# Mutating a minibinder against a calcineurin-like phosphoesterase domain-containing protein

Target sequence: MNPIISGLGGLAAVGAAGAAYASLVERNLFTLRRFDVPVLPADARPLRVLQLSDLHLVPRQQRKIEWVRGLDALEPDLVVNTGDNFAAMDAAPSLVRAMEPLMERPGVFVMGSNDYYAPHFKNPAVYLTDRYAKAPAVRPMLPTDELRSAFTASGWVDLDNARTTMAVGAEGIPLDLVGVDDPHIELDDYASVSGPAPGDTALTVGVLHAPYQRVLNAMVADGAGLVIAGHTHGGQLALPVIGALVTNCDLDTSRAKGLSRWWPGAGLGEGRALPSSAAPGHAAYLHVSAGLGTSPYAPVRFACRPEATLLTLTPRV

Starting minibinder: QSPEYEEVLSEFVELFAEYIDDDDETIRRTFNSMYEMMRSAGLSEKEAIRVLRAIVPFFARILQR

In silico complex, binder last:
Amino acid sequence: MNPIISGLGGLAAVGAAGAAYASLVERNLFTLRRFDVPVLPADARPLRVLQLSDLHLVPRQQRKIEWVRGLDALEPDLVVNTGDNFAAMDAAPSLVRAMEPLMERPGVFVMGSNDYYAPHFKNPAVYLTDRYAKAPAVRPMLPTDELRSAFTASGWVDLDNARTTMAVGAEGIPLDLVGVDDPHIELDDYASVSGPAPGDTALTVGVLHAPYQRVLNAMVADGAGLVIAGHTHGGQLALPVIGALVTNCDLDTSRAKGLSRWWPGAGLGEGRALPSSAAPGHAAYLHVSAGLGTSPYAPVRFACRPEATLLTLTPRV
Amino acid sequence: QSPEYEEVLSEFVELFAEYIDDDDETIRRTFNSMYEMMRSAGLSEKEAIRVLRAIVPFFARILQR
């Protein structure tokens, strides 16, 4: 055995194992992440908010379907779906089946680009010169309205460029819920829903699929205390020490997943922002979900398990 | 490929198909990609198969948890 060939063979074996782990193992290790978010008035009872994001479902994914159904055992007070539900033209019945138990509970949703358009190959080199990919001129359309109609028929509220007040939890805590259509394909129109919260609401929650800085800035400037987003897939690939490598939008990679802070002036544009450790006391909370699925063209996850998130809203400290 | 390759491939597919949503063809392609990567780096067929035999139970144990 040649020692030089054995050394290269050892690196290849580690690389092969890593690739298989990312594509077959980690991508299937669904997890629930939990955060306490101190945003409610004093004396309010906590609210349980379940976020689902980026399911990228195909009908054959029966394990994912059953896992999502089982999240109903958490008894959330509010479900928030942040988009990118589809990965196949025929997924709407399977999406409804996956979320059907949760659809009996109060909910809101926004759509992502993979609720409107089928996935397409993205050249990775685009991320070297542009932090997000442009959609092709012509893309097959998904049956978005089939899913939208099922959601609204269940009582879930469409927050695509819309705003509503909802009484949530056993105490009927009034939340101001504001959302936009997907900023990633420039369907966002925050101006149409801008403005201060109604005077009797306890908290403004912003909801969007792709957390572009222009929308984050507008929501927090209007007084949002919490913003909930998806889209990034947590970068899908992360290095153990360095973290996520991309966000596929103009958000910094330190916010690719998890709970962070955002405030007027945090964003520096083009994938740069001040760290959450610099947040002033009044800064909003931002949660970005890594989501439950992957694009069929990048079916890998490393150091970034597929996730749903339980946000427990608690009184401010 | 050899009978040994086909034996380990069959074990890989059988163990993984029970615990993941990907179809058998995807699992087979992943296995072959691992094998080809090691062969391209200079491992013999026997060496590559030995590595694959070691990986299979390790990954299966992670998925069973």

All structures and outcomes described here came from calculation, and none was measured in the laboratory.

## Trial 1: Leu43Met

Leu43Met strengthened predicted binding, and the variant became the current lead. In a binder loop, leucine had rested against target Gly9. Methionine kept that contact and reached target Ile5, probably helped by its longer, flexible side chain. Binder Ala41 also met target Leu8, although binder Glu18 lost its backbone hydrogen bond to target Arg63 and binder Val51 eased away from target Ala13.

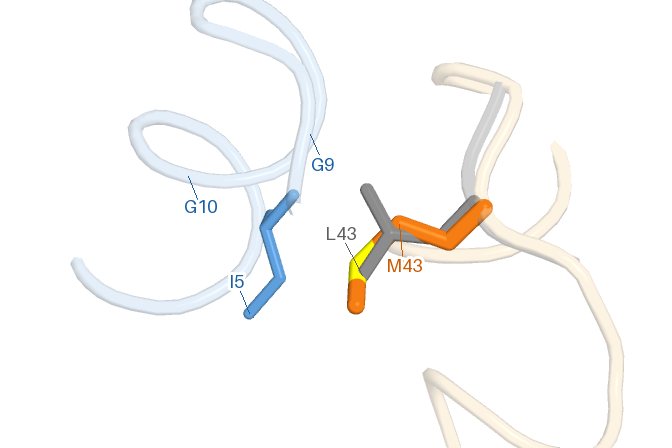
Leu43Met near target Ile5, Gly9 and Gly10, with the old side chain gray, the new one orange and target residues blue. Dashes in these pictures mark polar contacts in a single prediction; the discussion ignores those that don't recur across predictions.

## Trial 2: Thr30Asn

Thr30Asn gave a poorer predicted binder and was set aside. Threonine, in the binder's second helix, had touched target Ala20 and Leu24. Asparagine kept Leu24 but exchanged Ala20 for a hydrogen bond to target Ser23. In the binder's nearby loop, Asp21 lost its backbone bond to target Asn28 and Asp22 left target Leu24, losses that may have outweighed the new bond.

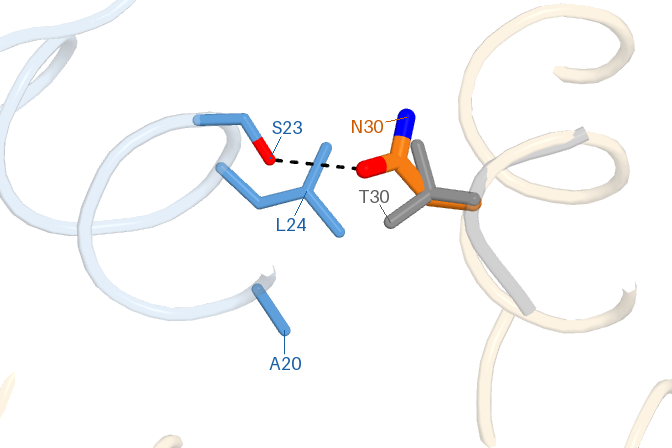
Thr30Asn beside target Ala20, Ser23 and Leu24.

## Trial 3: Ile20Thr + Asp22Asn + Thr30Asn

The calculation favored Ile20Thr + Asp22Asn + Thr30Asn, and all were carried forward. In the binder loop, Thr20 retained isoleucine's contact with target Asn28 but gave up target Leu24. Asp22 had formed a salt bridge with target Arg27 and a hydrogen bond with Asn28; neutral Asn22 instead hydrogen-bonded to Arg27 and the backbone of Leu24, against which it also lay. Binder Asn30 touched only Leu24, and binder Phe16 gained target Val25. Since Thr30Asn alone had been disfavored, the loop mutations presumably compensated for it or changed its setting.

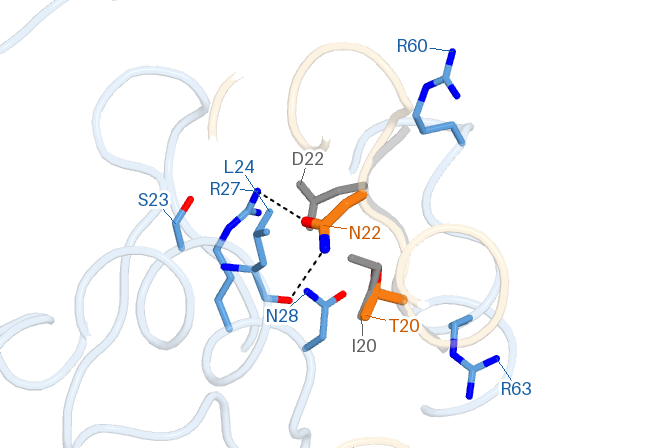
Asp22Asn and Ile20Thr among target Leu24, Arg27, Asn28, Arg60 and Arg63.

## Trial 4: Glu14Arg + Glu45His

Computed binding went up with Glu14Arg + Glu45His, which joined the lead. Neither position, in the binder's first and third helices respectively, made lasting contact with the target before or after. Binder Glu47 newly touched target Met1. Removing negative charge may have acted indirectly, but the contacts offered little explanation.

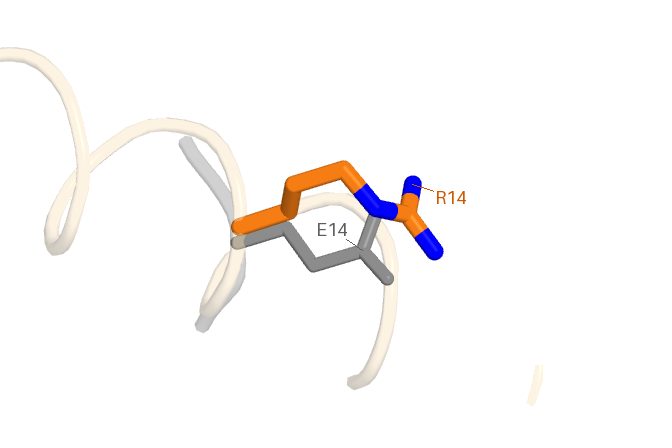
Glu14Arg, with no target residue close enough to be drawn.

## Trial 5: Asn30His + Met37Ile + Leu63Asp

Asn30His + Met37Ile + Leu63Asp was predicted to be strongly deleterious and was discarded. The original binder residues had covered target Leu24, Ala16 and Val25, respectively, but the variant could not be placed reliably on the target. Putting a carboxylate against valine was a plausible liability, though the bulkier histidine or branched isoleucine could also have been responsible.

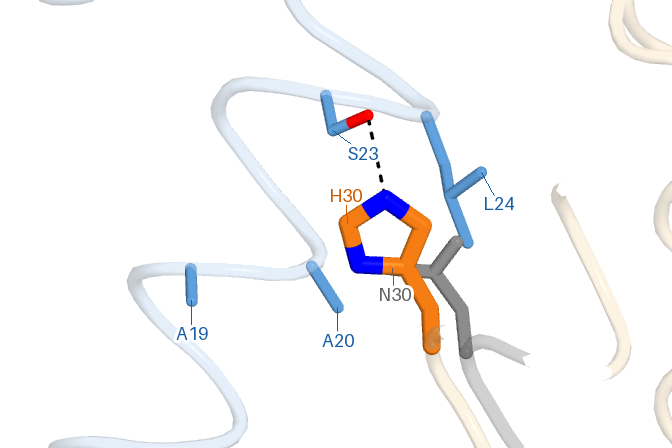
Asn30His near target Ala19, Ala20, Ser23 and Leu24.

## Trial 6: Phe16Leu + Tyr19Glu

Phe16Leu + Tyr19Glu produced a better predicted binder, which became the current lead. Both sites lay in the binder's first helix. Leu16 kept phenylalanine's contact with target Leu24 while relinquishing Val25. Tyr19 had only grazed target Arg63, whereas Glu19 hydrogen-bonded to it through its own backbone and brought a complementary charge nearby. That pairing may have offset the reduced packing, including the loss of binder Glu47's contact with target Met1, but neither mutation was tested alone.

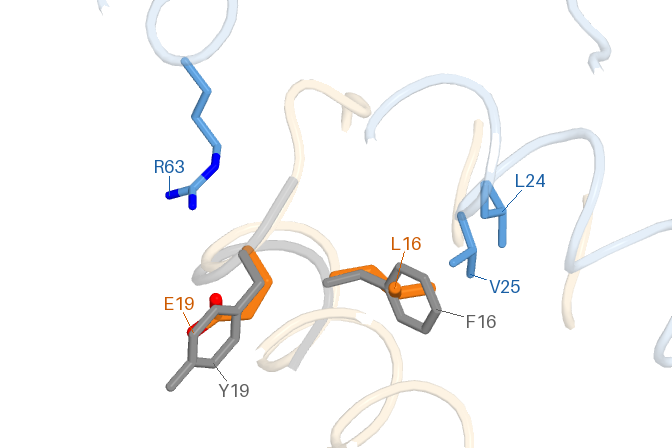
Phe16Leu and Tyr19Glu with target Leu24, Val25 and Arg63.

## Trial 7: Asn22Ile + Ile55Phe

Predicted binding was much weaker with Asn22Ile + Ile55Phe, so the lead stood. Binder Asn22 had hydrogen-bonded to the backbone of target Leu24 and, through its own backbone, to target Arg60. Isoleucine made neither bond, simply resting on target Leu24 and Asn28. In the third helix, Phe55 spread from target Ala17 onto Ala16. Binder Asn30 gained a bond to target Ser23, and binder Met38 reached target Ala12. The added contacts apparently could not make up for lost loop bonds, an ill-fitting ring, or both.

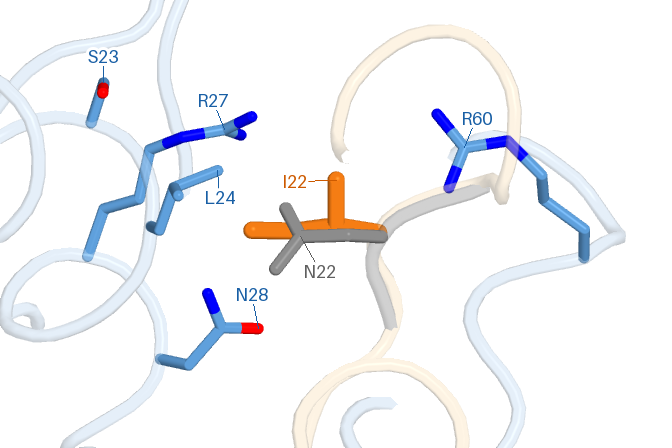
Asn22Ile among target Ser23, Leu24, Arg27, Asn28 and Arg60.

## Trial 8: Val51Ser + Ile55Leu

Val51Ser + Ile55Leu was disfavored by the calculation and was not kept. In the binder's third helix, valine had brushed target Ile5 and Ala13, while serine made no persistent contact. Leu55 sat on target Ala17 as isoleucine had. Lost nonpolar surface at position 51 or altered shape at 55 could have accounted for the decline.

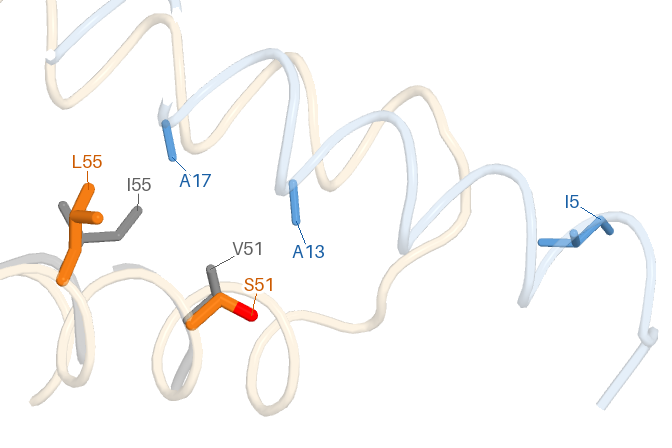
Ile55Leu and Val51Ser facing target Ile5, Ala13 and Ala17.

## Trial 9: Leu16Ser + Ile62Val

Computed binding fell sharply with Leu16Ser + Ile62Val, and the pair was dropped. Binder Leu16 had covered target Leu24, and binder Ile62 had lain against target Tyr21, Val25 and Leu29. No dependable bound arrangement emerged for the variant. Both replacements were smaller, and serine was polar, suggesting that too much hydrophobic cover had been removed.

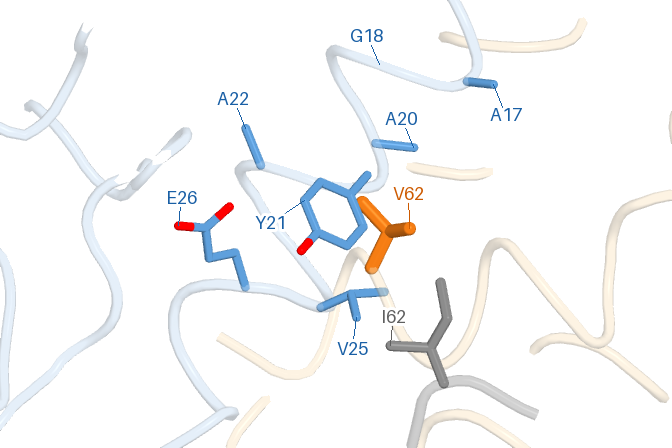
Ile62Val, overlaid on the earlier design's pose, near target Tyr21, Val25 and Glu26.

## Trial 10: Glu6Met + Ala17Leu

Glu6Met + Ala17Leu was predicted to be beneficial and entered the lead. Both positions belonged to the binder's first helix, and neither the old nor the new side chains consistently touched the target. An effect on the binder's own packing was conceivable, but the contacts did not explain the gain.

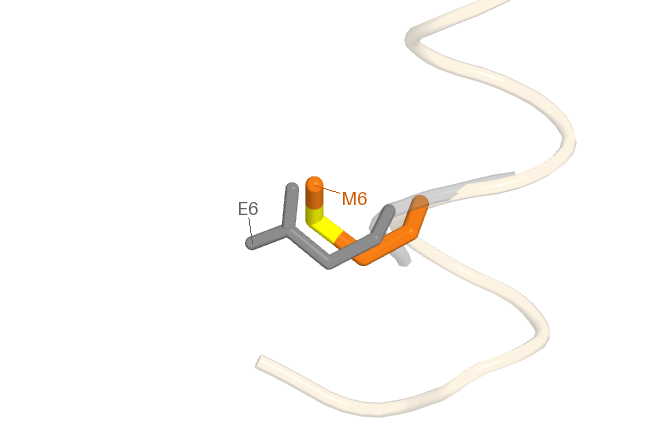
Glu6Met, with no target residue within drawing range.

## Trial 11: Ser10Ala + Val51Thr

Ser10Ala + Val51Thr was predicted to be roughly neutral, leaving the lead unchanged. Binder position 10 made no steady target contact with either residue. Binder Val51 had packed against target Ala13, which threonine only skimmed. Threonine preserves valine's branched shape, perhaps explaining why it was tolerated here, whereas the earlier pair containing serine had fared worse.

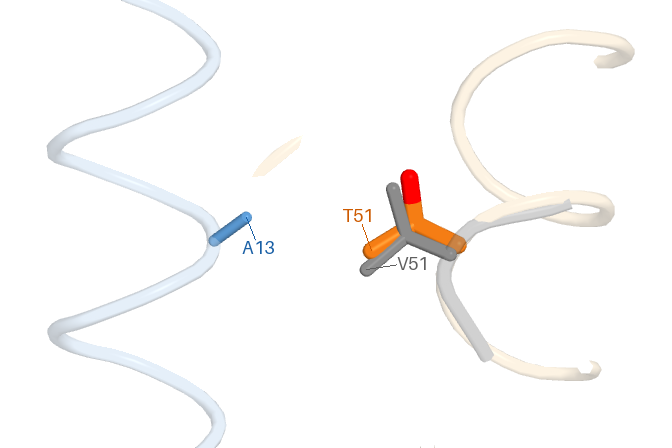
Val51Thr opposite target Ala13.

## Trial 12: Phe59Thr + Leu63Met

Phe59Thr + Leu63Met made a far poorer predicted binder and was rejected. The ring of Phe59, in the binder's third helix, had spanned target Ala20, Tyr21 and Val25; threonine held none of them. Binder Met63 kept target Val25 and added Leu29, but binder Ile55 lost target Ala17. Removal of the broad aromatic surface was the likelier cause.

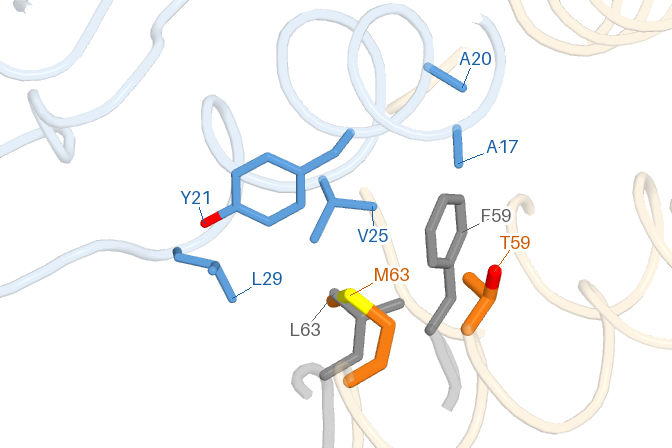
Phe59Thr and Leu63Met along target Ala17, Ala20, Tyr21, Val25 and Leu29.

## Trial 13: Glu18Asn + Met37Leu + Phe59Val

The calculation strongly disfavored Glu18Asn + Met37Leu + Phe59Val, and none was retained. In the lead, binder Glu18 had bonded through its backbone to target Arg63, Met37 had touched target Ala16, and Phe59 had covered target Ala20, Tyr21 and Val25. The variant's placement was too uncertain to assign contacts. Valine was probably too small to replace the ring, although the accompanying mutations prevented a firm attribution.

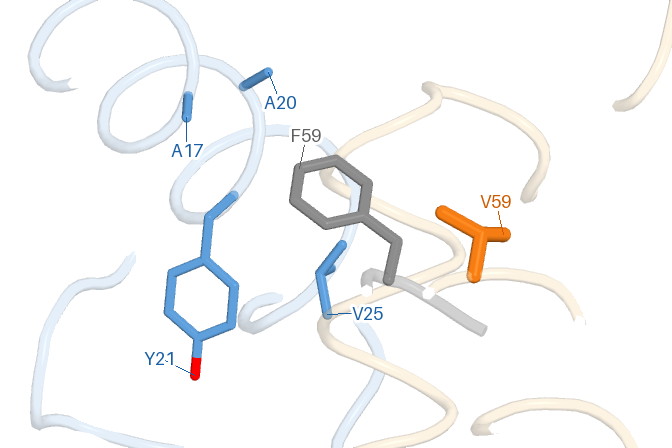
Phe59Val, superimposed on the earlier design's pose, near target Ala17, Ala20, Tyr21 and Val25.

## Trial 14: Met34Ala

Met34Ala alone greatly weakened predicted binding and was not adopted. From the binder's second helix, methionine had stretched across target Ala16 and Ala20; alanine reached only Ala16. Binder Met37 and Met38 picked up target Gly15 and Ala16, respectively, and binder Asn30 bonded to target Ser23, without rescuing the variant. Because the target's alanines project so little, the binder evidently had to supply the bulk here.

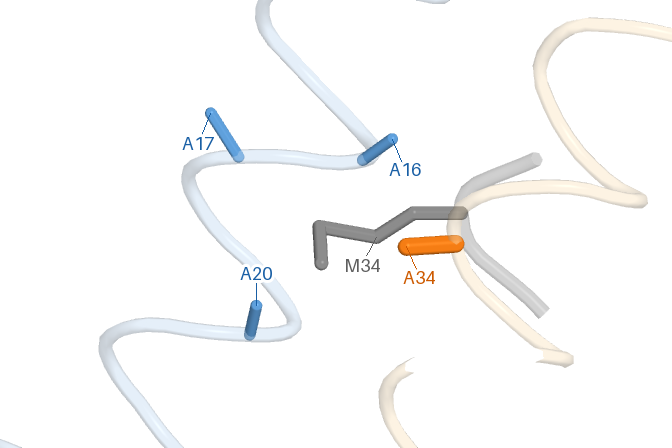
Met34Ala facing target Ala16, Ala17 and Ala20.

## Trial 15: Glu18Met + Leu63Lys

Computed binding went down steeply with Glu18Met + Leu63Lys, and the lead was retained. Binder Met18 preserved the backbone bond to target Arg63, though without glutamate's negative charge. Binder Lys63 left leucine's partner, target Val25, for Leu29 and placed a positive charge near target Arg63. Binder Ile55 also lost target Ala17. Repulsion and disturbed packing may both have contributed.

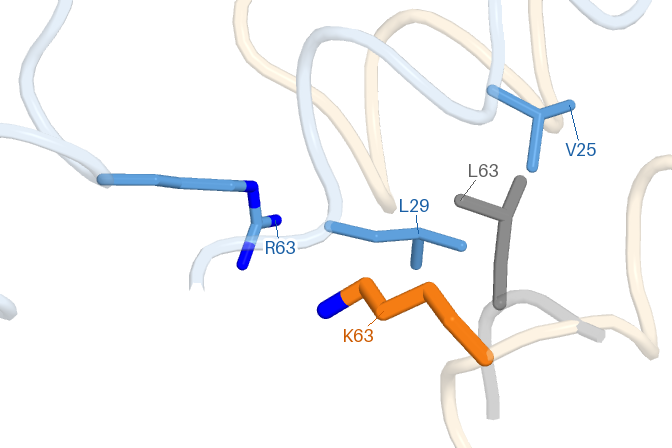
Leu63Lys near target Val25, Leu29 and Arg63.

## Trial 16: Leu16Tyr + Asn30Ala + Phe59Tyr

Leu16Tyr + Asn30Ala + Phe59Tyr was predicted to be severely deleterious and was abandoned. Binder Leu16 and Asn30 had both contacted target Leu24, while Phe59 had occupied the patch around target Tyr21. The variant yielded no trustworthy bound structure. The tyrosines may have introduced crowding or poorly satisfied hydroxyls, and alanine may have uncovered Leu24, but these possibilities could not be separated.

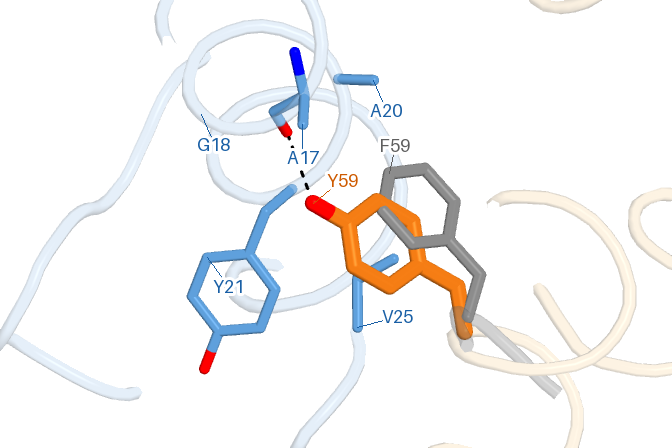
Phe59Tyr beside target Ala17, Gly18, Ala20, Tyr21 and Val25.

## The final design

The best design was the lead established in trial 10, a far better predicted binder than the start, with a confidently modelled interface. It carried Glu6Met + Glu14Arg + Phe16Leu + Ala17Leu + Tyr19Glu + Ile20Thr + Asp22Asn + Thr30Asn + Leu43Met + Glu45His.

Final sequence: QSPEYMEVLSEFVRLLLEETDNDDETIRRNFNSMYEMMRSAGMSHKEAIRVLRAIVPFFARILQR

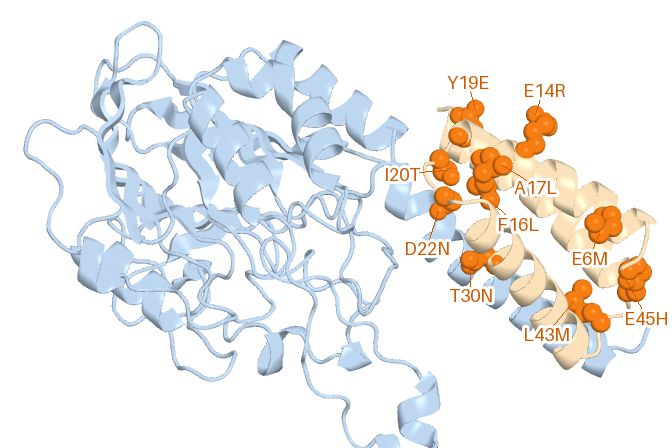
The final complex, with the target pale blue, the binder pale orange and side chains that differ from the start as orange spheres.

## What the target wants from a binder

The predictions favored substantial nonpolar side chains along the target's glycine- and alanine-rich helix. The clearest cases, each tested alone, were binder Met34 over target Ala16 and Ala20, and binder Met43 near target Gly9. Binder Met37, Met38, Val51 and Ile55 covered the intervening stretch. Farther along, binder Phe12 and Leu16 met target Leu24, while Phe59, Ile62 and Leu63 shared the patch formed by target Tyr21, Val25 and Leu29. Every variant that replaced Phe59 fared far worse, though each carried other mutations.

At the polar end, the predictions favored hydrogen bonds and negative charge. Binder Asp21 bonded to the backbone of target Gln62, Arg63 and Lys64, and binder Asn22 to that of target Leu24. The backbones of binder Glu18 and Glu19 engaged target Arg63, with Glu19 also forming a salt bridge in the final model.

The calculations argued against shrinking binder Met34 and, less directly, against trimming the other hydrophobic anchors, putting charge at binder position 63, or making position 22 nonpolar. Extra contacts did not by themselves ensure stronger predicted binding, and some favorable mutations lay outside the interface altogether.